# Side-chain swaps in a nanobody against SPH13

The target is S-protein homolog 13 (SPH13) from *Arabidopsis thaliana*. The site is made mostly of loops, with some strand and helix, and mixes aromatic side chains with lysines and arginines.

Target sequence: GRLELKNEISGVASVRKAKLAVRCWSNEDDLGWNMLKPKQSRIWKFTTMNMWPFQKTEFRCQFRSGFGTTNEDVVTVFSVKDGFRKQCGVGGDECFWVAKRDGFYLRRIVKDGGGDSRKKYVDVLKSKWVWKW

Starting nanobody: QVQLQESGGGLVQAGGSLRLSCAASGFTFDQYFMGWYRQAPGKEREFVAAISTSDHTYYADSVKGRFTISRDNAKNTVYLQMNSLKPEDTAVYYCATIDFDFEDWEYKFAHWGQGTQVTVSS

Backbone model:
């Protein structure tokens, strides 16, 4: 599996406003808070273990931007459950998430064949940035 | 350079009203969360109210229902309408920007003005 988080926050007053704080964890790993600079990605590559009860089942993240947080403070960004995986597109083994000025998006690949080497995708809004004090 | 100038403070009787203003310059005002905090002598800063870039508002429990924060992005100004004032509202009120702090990993007041005194007599 592959999980990518990309910071595409742009068109903002300063570099500080474009930075994104992210904290992600799975059942076994918690990397704490990290900062993503504009245009920077964080990528996780992993194998899903299918043997019960040791199955790695999900990755969850928290986000803090210059414009707020996601509406739900903890966002599931990858899960082995079929309902979740289908949201990420064909195959469901790779998920792309993109932070933009106005919110947090799931990037879905819309066209992935037919001889065109350029991938086409659509960004689906998952949450506008909201601020909870 | 960020500059914030509060005005509108003064002496008022309990039950009265005041409207504070905060004139902002030196930054792109409509991209910043804005807020008010207050500080009485010998006490720590107390959050009063905040307004997001999308005009969502937040209030401390002690002022909810009595105070209203608003913003006018055309005038680069934040307002705090204070009604039903009580002696415990006596403090210096500061307008501030709110940003995320990447050392402490939390939203904090980042830049603030010199403050305006509000005194509520009983």
């Amino acid at each position: 599996g592959r999980l990518e988080l990309k910071n595409e926050i742009s068109g903002v007053a300063s570099v500080r406003k474009a930075k994104l704080a992210v904290r992600c964890w799975s059942n076994e790993d918690d990397l704490g808070w990290n900062m993503l600079k504009p245009k920077q990605s964080r990528i996780w590559k992993f194998t899903t273990m299918n043997m019960w009860p040791f199955q790695k089942t999900e990755f969850r993240c928290q986000f803090r931007s210059g414009f707020g947080t996601t509406n739900e403070d903890v966002v599931t960004v990858f899960s082995v459950k079929d309902g979740f995986r289908k949201q990420c597109g064909v195959g469901g083994d790779e998920c792309f998430w993109v932070a933009k000025r106005d919110g947090f998006y799931l990037r879905r690949i819309v066209k992935d064949g037919g001889g065109d080497s350029r991938k086409k995708y659509v960004d689906v809004l998952k949450s506008k940035w909201v601020w909870k004090w | 350079q960020v500059q914030l100038q509060e005005s509108g403070g003064g002496l008022v009787q309990a039950g009265g009203s005041l409207r504070l203003s905060c004139a902002a310059s030196g930054f792109t005002f409509d991209q910043y969360f804005m807020g008010w905090y207050r500080q009485a002598p010998g006490k720590e800063r107390e959050f009063v109210a905040a307004i997001s870039t999308s005009d969502h508002t937040y209030y401390a429990d002690s002022v909810k229902g009595r105070f209203t924060i608003s913003r006018d992005n055309a005038k680069n100004t934040v307002y705090l309408q204070m009604n039903s004032l009580k002696p415990e509202d006596t403090a210096v009120y500061y307008c501030a920007t709110i940003d995320f702090d990447f050392e402490d990993w939390e939203y904090k007041f980042a830049h603030w003005g010199q403050g305006t005194q509000v005194t509520v007599s009983s």

Every structure and binding outcome here is computed, not measured. Residues are numbered sequentially along each chain, not by an antibody scheme. Each mutant is made from, and compared with, the baseline, meaning the best nanobody so far.

## Asp99→Glu + Ala110→Ile

Is predicted binding to SPH13 worse or better with Asp99→Glu + Ala110→Ile? Far worse.

In the baseline's CDR3, Asp99 forms a salt bridge with target Lys17, while Ala110 has no steady partner. Glutamate keeps the charge but reaches further, and isoleucine adds bulk. The mutant cannot be placed reliably on the target, and either swap could be responsible.

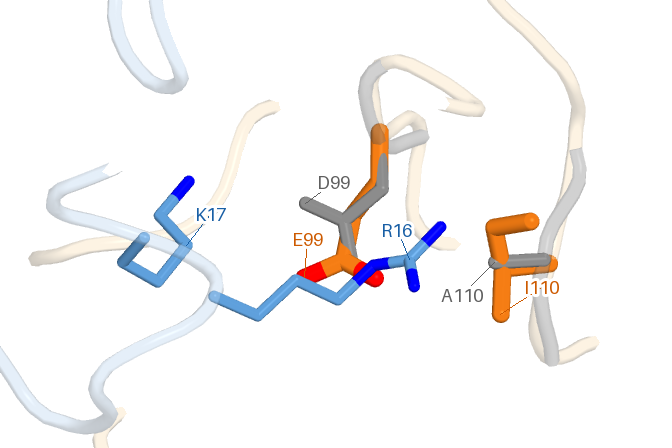
Asp99→Glu + Ala110→Ile beside target Arg16 and Lys17, with old side chains gray, new ones orange and target residues blue. Here and below, any dashes link polar atoms that lie close in one sampled model; the discussion ignores those that don't recur across predictions.

## Ala50→Trp + Phe102→Trp

Is Ala50→Trp + Phe102→Trp a gain-of-affinity pair? No, predicted affinity falls sharply.

The binder's Ala50, in CDR2, sits against target Trp131, and its Phe102, in CDR3, against target Lys19, Ala21 and Met35. No convincing complex emerges after the swaps. Tryptophan may be too large for one or both spots.

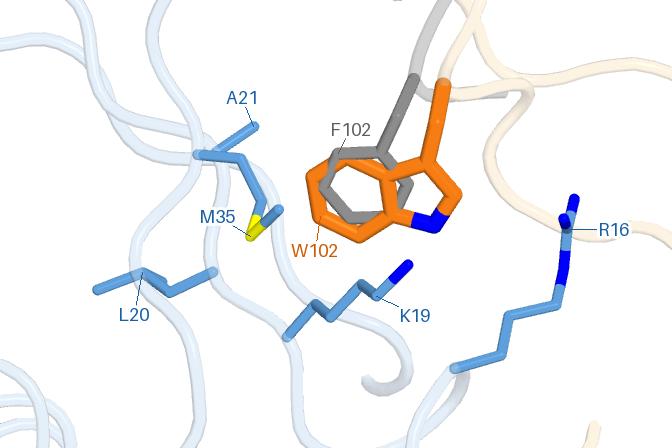
Phe102→Trp near target Lys19, Leu20, Ala21 and Met35.

## Tyr32→Asn + Phe109→Trp

Weaker or stronger: the binder with Tyr32→Asn + Phe109→Trp? Much weaker, by prediction.

The binder's Tyr32, in CDR1, rests on target Lys17, whereas its Phe109, in CDR3, makes no lasting contact. A ring can cover a lysine's hydrocarbon stem better than a short amide can, which may matter, but the mutant's placement is too uncertain to tell.

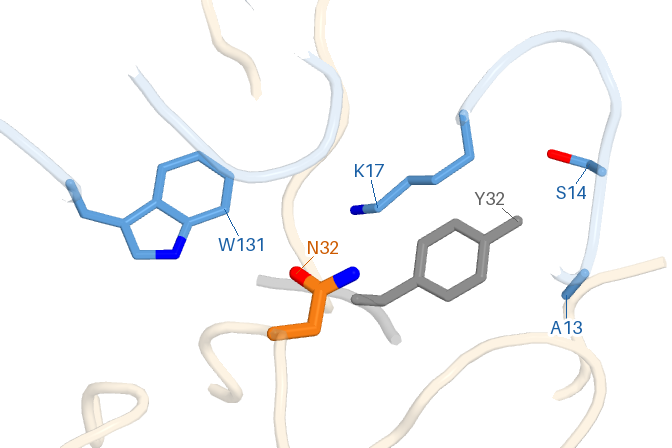
Tyr32→Asn with target Ala13, Ser14, Lys17 and Trp131.

## Tyr32→Asn + Phe109→Thr

Is the Tyr32→Asn + Phe109→Thr mutant a poorer binder than the baseline? Yes, it is predicted to be far poorer.

Again there is no dependable binding mode. A large and a small residue at binder position 109 fare alike, so suspicion falls on the shared loss of Tyr32, although that swap is never tested alone.

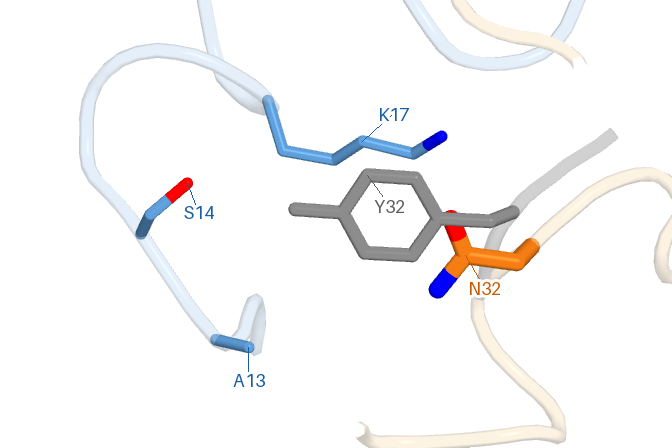
Tyr32→Asn with target Ala13, Ser14 and Lys17.

## Ser54→Asn + Ala110→Asp

Could Ser54→Asn + Ala110→Asp give the binder a tighter hold? Yes, the modelled hold is tighter.

Neither original residue engages the target steadily. Now Asn54, in CDR2, grazes target Trp129, and Asp110 forms a salt bridge with target Arg16, which the binder's Asp99 also begins to touch. An acid plausibly suits this basic patch, but neither swap can be credited separately. Both enter the baseline.

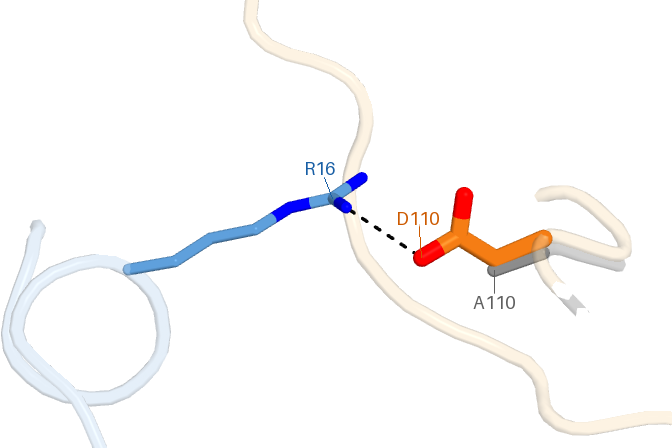
Ala110→Asp beside target Arg16.

## Phe102→Glu

Is binding worse or better with Phe102→Glu? Far worse, as computed.

The baseline's Phe102 lies across target Lys19, Leu20, Ala21 and Met35. With glutamate there, the nanobody finds no reliable position. Despite the lysine, this patch is largely nonpolar and probably accepts a ring more readily than a charge.

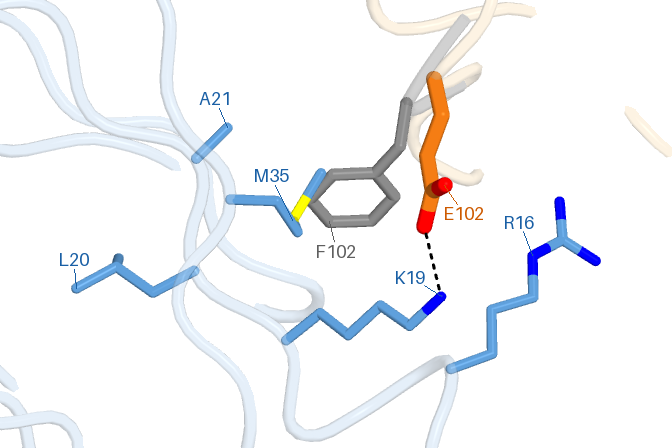
Phe102→Glu near target Lys19, Leu20, Ala21 and Met35.

## Phe33→Met

Is Phe33→Met a gain-of-affinity swap? No, it reduces predicted affinity.

At this CDR1 position, methionine touches target Phe67, Gly68 and Trp131, just as phenylalanine does. The binder's CDR2 gains contacts, though its Ser52 leaves target Trp131. These changes do not clearly explain the decline, and the cost of ordering a flexible chain is one possibility.

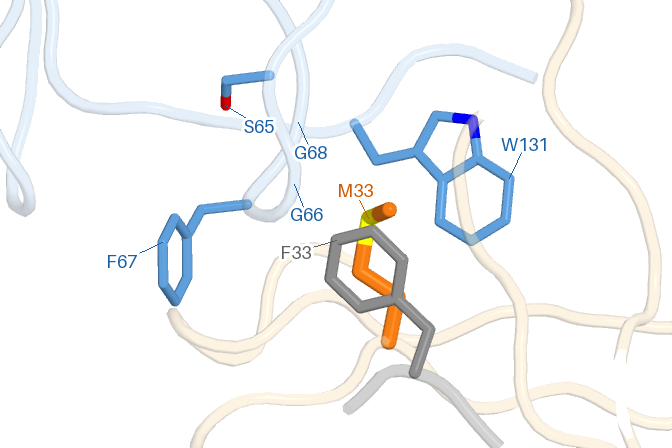
Phe33→Met with target Phe67, Gly68 and Trp131.

## Phe33→Val

Weaker or stronger: the binder with Phe33→Val? Weaker, in the prediction.

Valine keeps the contact with target Trp131 but reaches neither Phe67 nor Gly68, so it may be too short. Among other changes, the binder's Tyr58 loses its contact with target Lys132 and its hydrogen bond to the target backbone at Trp131.

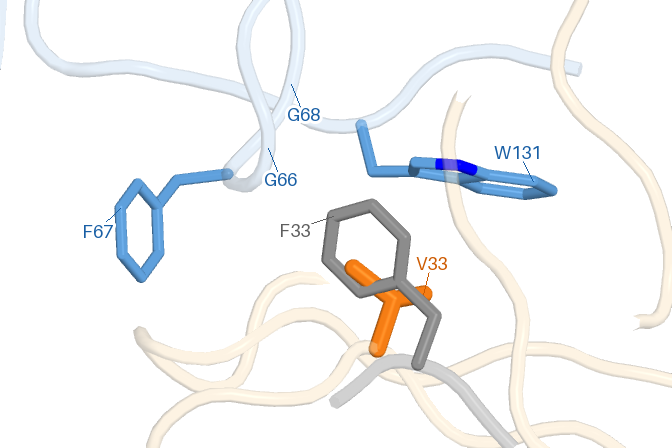
Phe33→Val with target Gly66, Phe67, Gly68 and Trp131.

## Tyr107→His

Is the Tyr107→His mutant a poorer binder than the baseline? Yes, it is expected to be much poorer.

Tyr107, in CDR3, nestles among target Arg64, Gly68, Thr69 and Trp131 and hydrogen-bonds to the target backbone at Ser65 and Gly68. The mutant yields no trustworthy complex. Histidine, shorter and lacking the hydroxyl, probably cannot span the same partners.

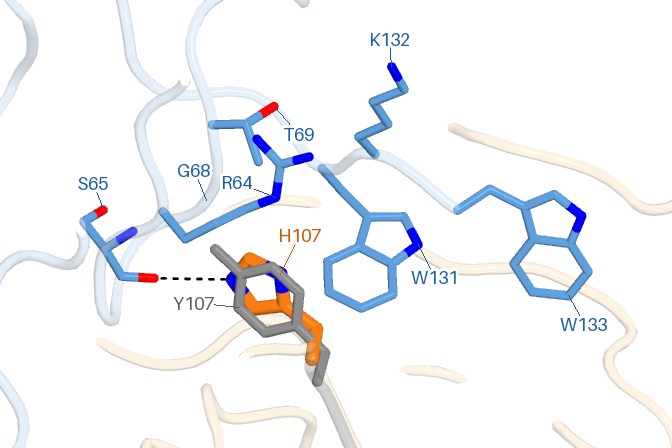
Tyr107→His among target Arg64, Ser65, Gly68, Thr69 and Trp131.

## Phe33→Ile

Could Phe33→Ile give the binder a tighter hold? Yes, a tighter hold is predicted.

Isoleucine gives up target Gly68 but keeps Phe67 and Trp131. In CDR2, Thr53 meets target Phe67, His56 meets target Val130, and Asn54 hydrogen-bonds to the backbone of target Trp129. Methionine brings those same gains, so they cannot be the whole explanation. Isoleucine may combine more reach than valine with less flexibility than methionine. It joins the baseline.

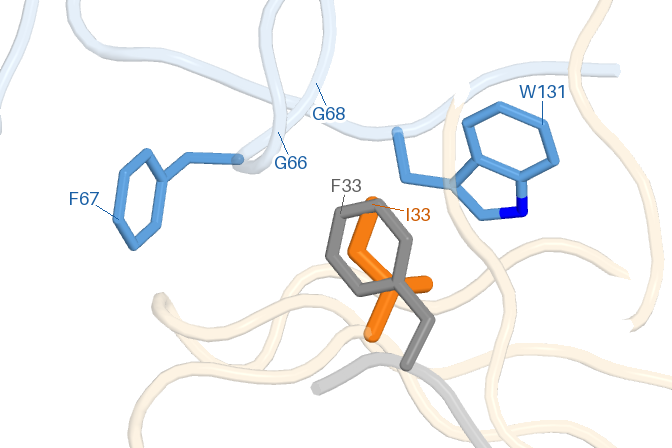
Phe33→Ile with target Gly66, Phe67, Gly68 and Trp131.

## Asp110→His

Is predicted binding worse or better with Asp110→His? Neither; it is about the same.

Histidine only brushes target Arg16, where aspartate forms a salt bridge, and the bridge from binder Asp99 to target Lys17 also disappears. The contacts do not explain why this costs so little, but the result cautions against treating either bridge as essential. The baseline keeps Asp110.

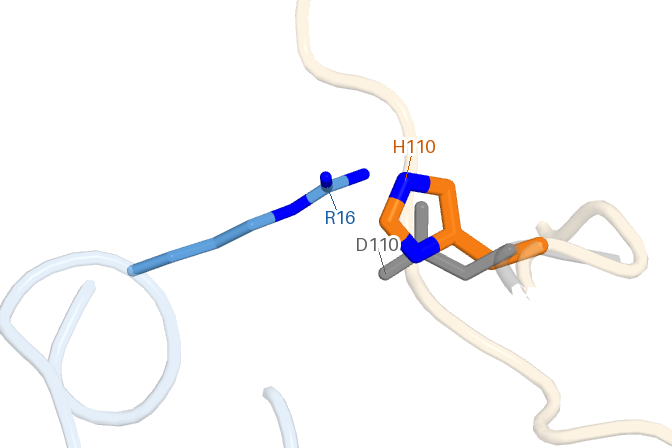
Asp110→His beside target Arg16.

## Gln31→Met

Is Gln31→Met a gain-of-affinity swap? No, computed affinity drops.

Both residues, at this CDR1 position, touch target Val12, Ala13, Phe67 and Arg101. Methionine, however, lacks the amide that hydrogen-bonds to the target backbone at Gly11 and Ala13. Losing those bonds likely outweighs the new contacts that appear in CDR2.

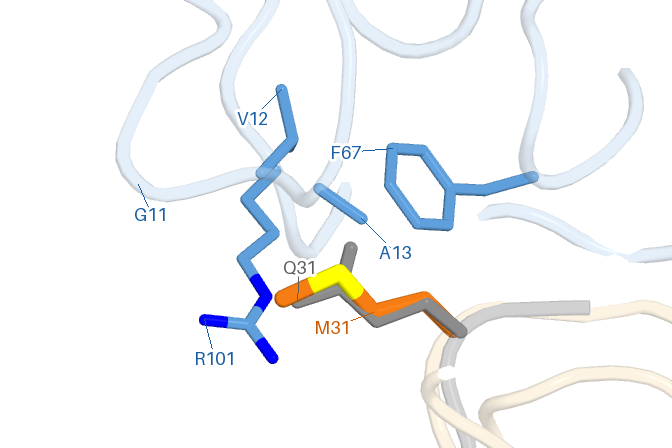
Gln31→Met with target Gly11, Val12, Ala13, Phe67 and Arg101.

## Gln31→Asp

Weaker or stronger: the binder with Gln31→Asp? Stronger, as modelled.

Aspartate lets go of target Gly11 and Phe67, but preserves the hydrogen bond to target Ala13 and forms a salt bridge with target Arg101. The backbone of binder Asp30 also bonds to that arginine. Adding a complementary charge while keeping a polar anchor probably accounts for the gain. Asp31 is carried forward.

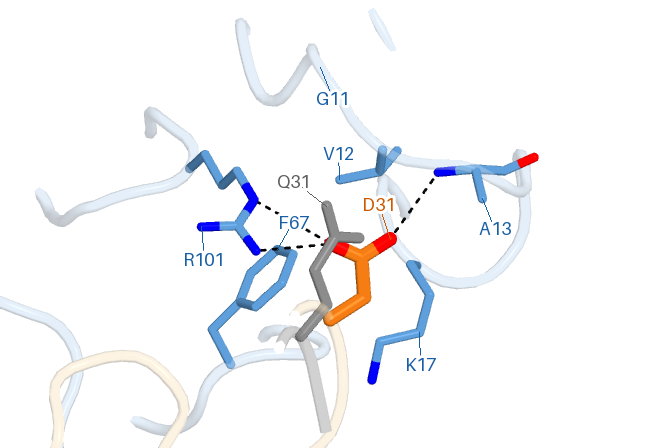
Gln31→Asp with target Val12, Ala13, Lys17 and Arg101.

## Tyr107→Lys

Is the Tyr107→Lys mutant a poorer binder than the baseline? Yes, far poorer by prediction.

Lysine keeps none of the tyrosine's contacts and touches only target Trp133. The nanobody shifts, and CDR1 loses contacts with target Val12, Ala13 and Arg101. As with histidine, the missing phenol group is the likely cause, and a positive charge near target Arg64 may add to the penalty.

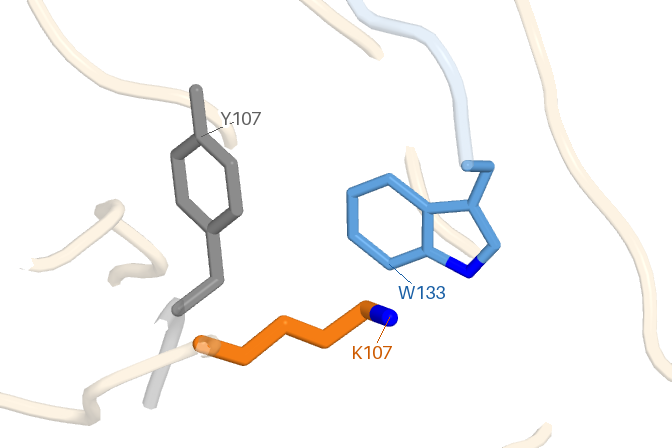
Tyr107→Lys near target Trp133, with the old binder laid onto the new pose.

## What SPH13 wants from a binder

The best design carries Gln31→Asp + Phe33→Ile + Ser54→Asn + Ala110→Asp. It is predicted to bind far better than the start, with a confidently modelled interface.

Final nanobody: QVQLQESGGGLVQAGGSLRLSCAASGFTFDDYIMGWYRQAPGKEREFVAAISTNDHTYYADSVKGRFTISRDNAKNTVYLQMNSLKPEDTAVYYCATIDFDFEDWEYKFDHWGQGTQVTVSS

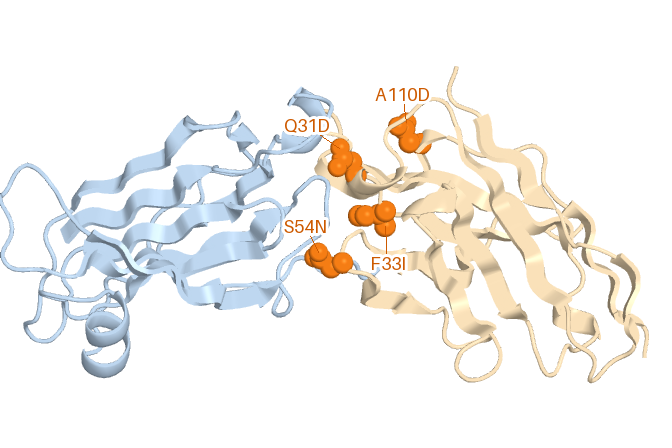
The final complex, with SPH13 pale blue, the nanobody pale orange and side chains that differ from the start as orange spheres.

The predictions favor an aromatic CDR3, with Tyr107 bonding to the target backbone and Phe102 covering the patch around target Ala21. The binder's Phe100 and Trp105 share that patch, and its Phe47 and Tyr58 lie against target Trp131 and Trp133, though these four binder positions are untested.

In CDR1, they favor aspartate at 31, facing target Arg101, and isoleucine at 33, against target Phe67 and Trp131. The binder's Asn54 and Asp110 help as a pair, although histidine serves about as well at 110.

They disfavor methionine at binder position 31, methionine or valine at 33, glutamate at 102, and histidine or lysine at 107. On the weaker evidence of paired swaps, they also favor keeping the binder's Tyr32, its small Ala50 and its Asp99.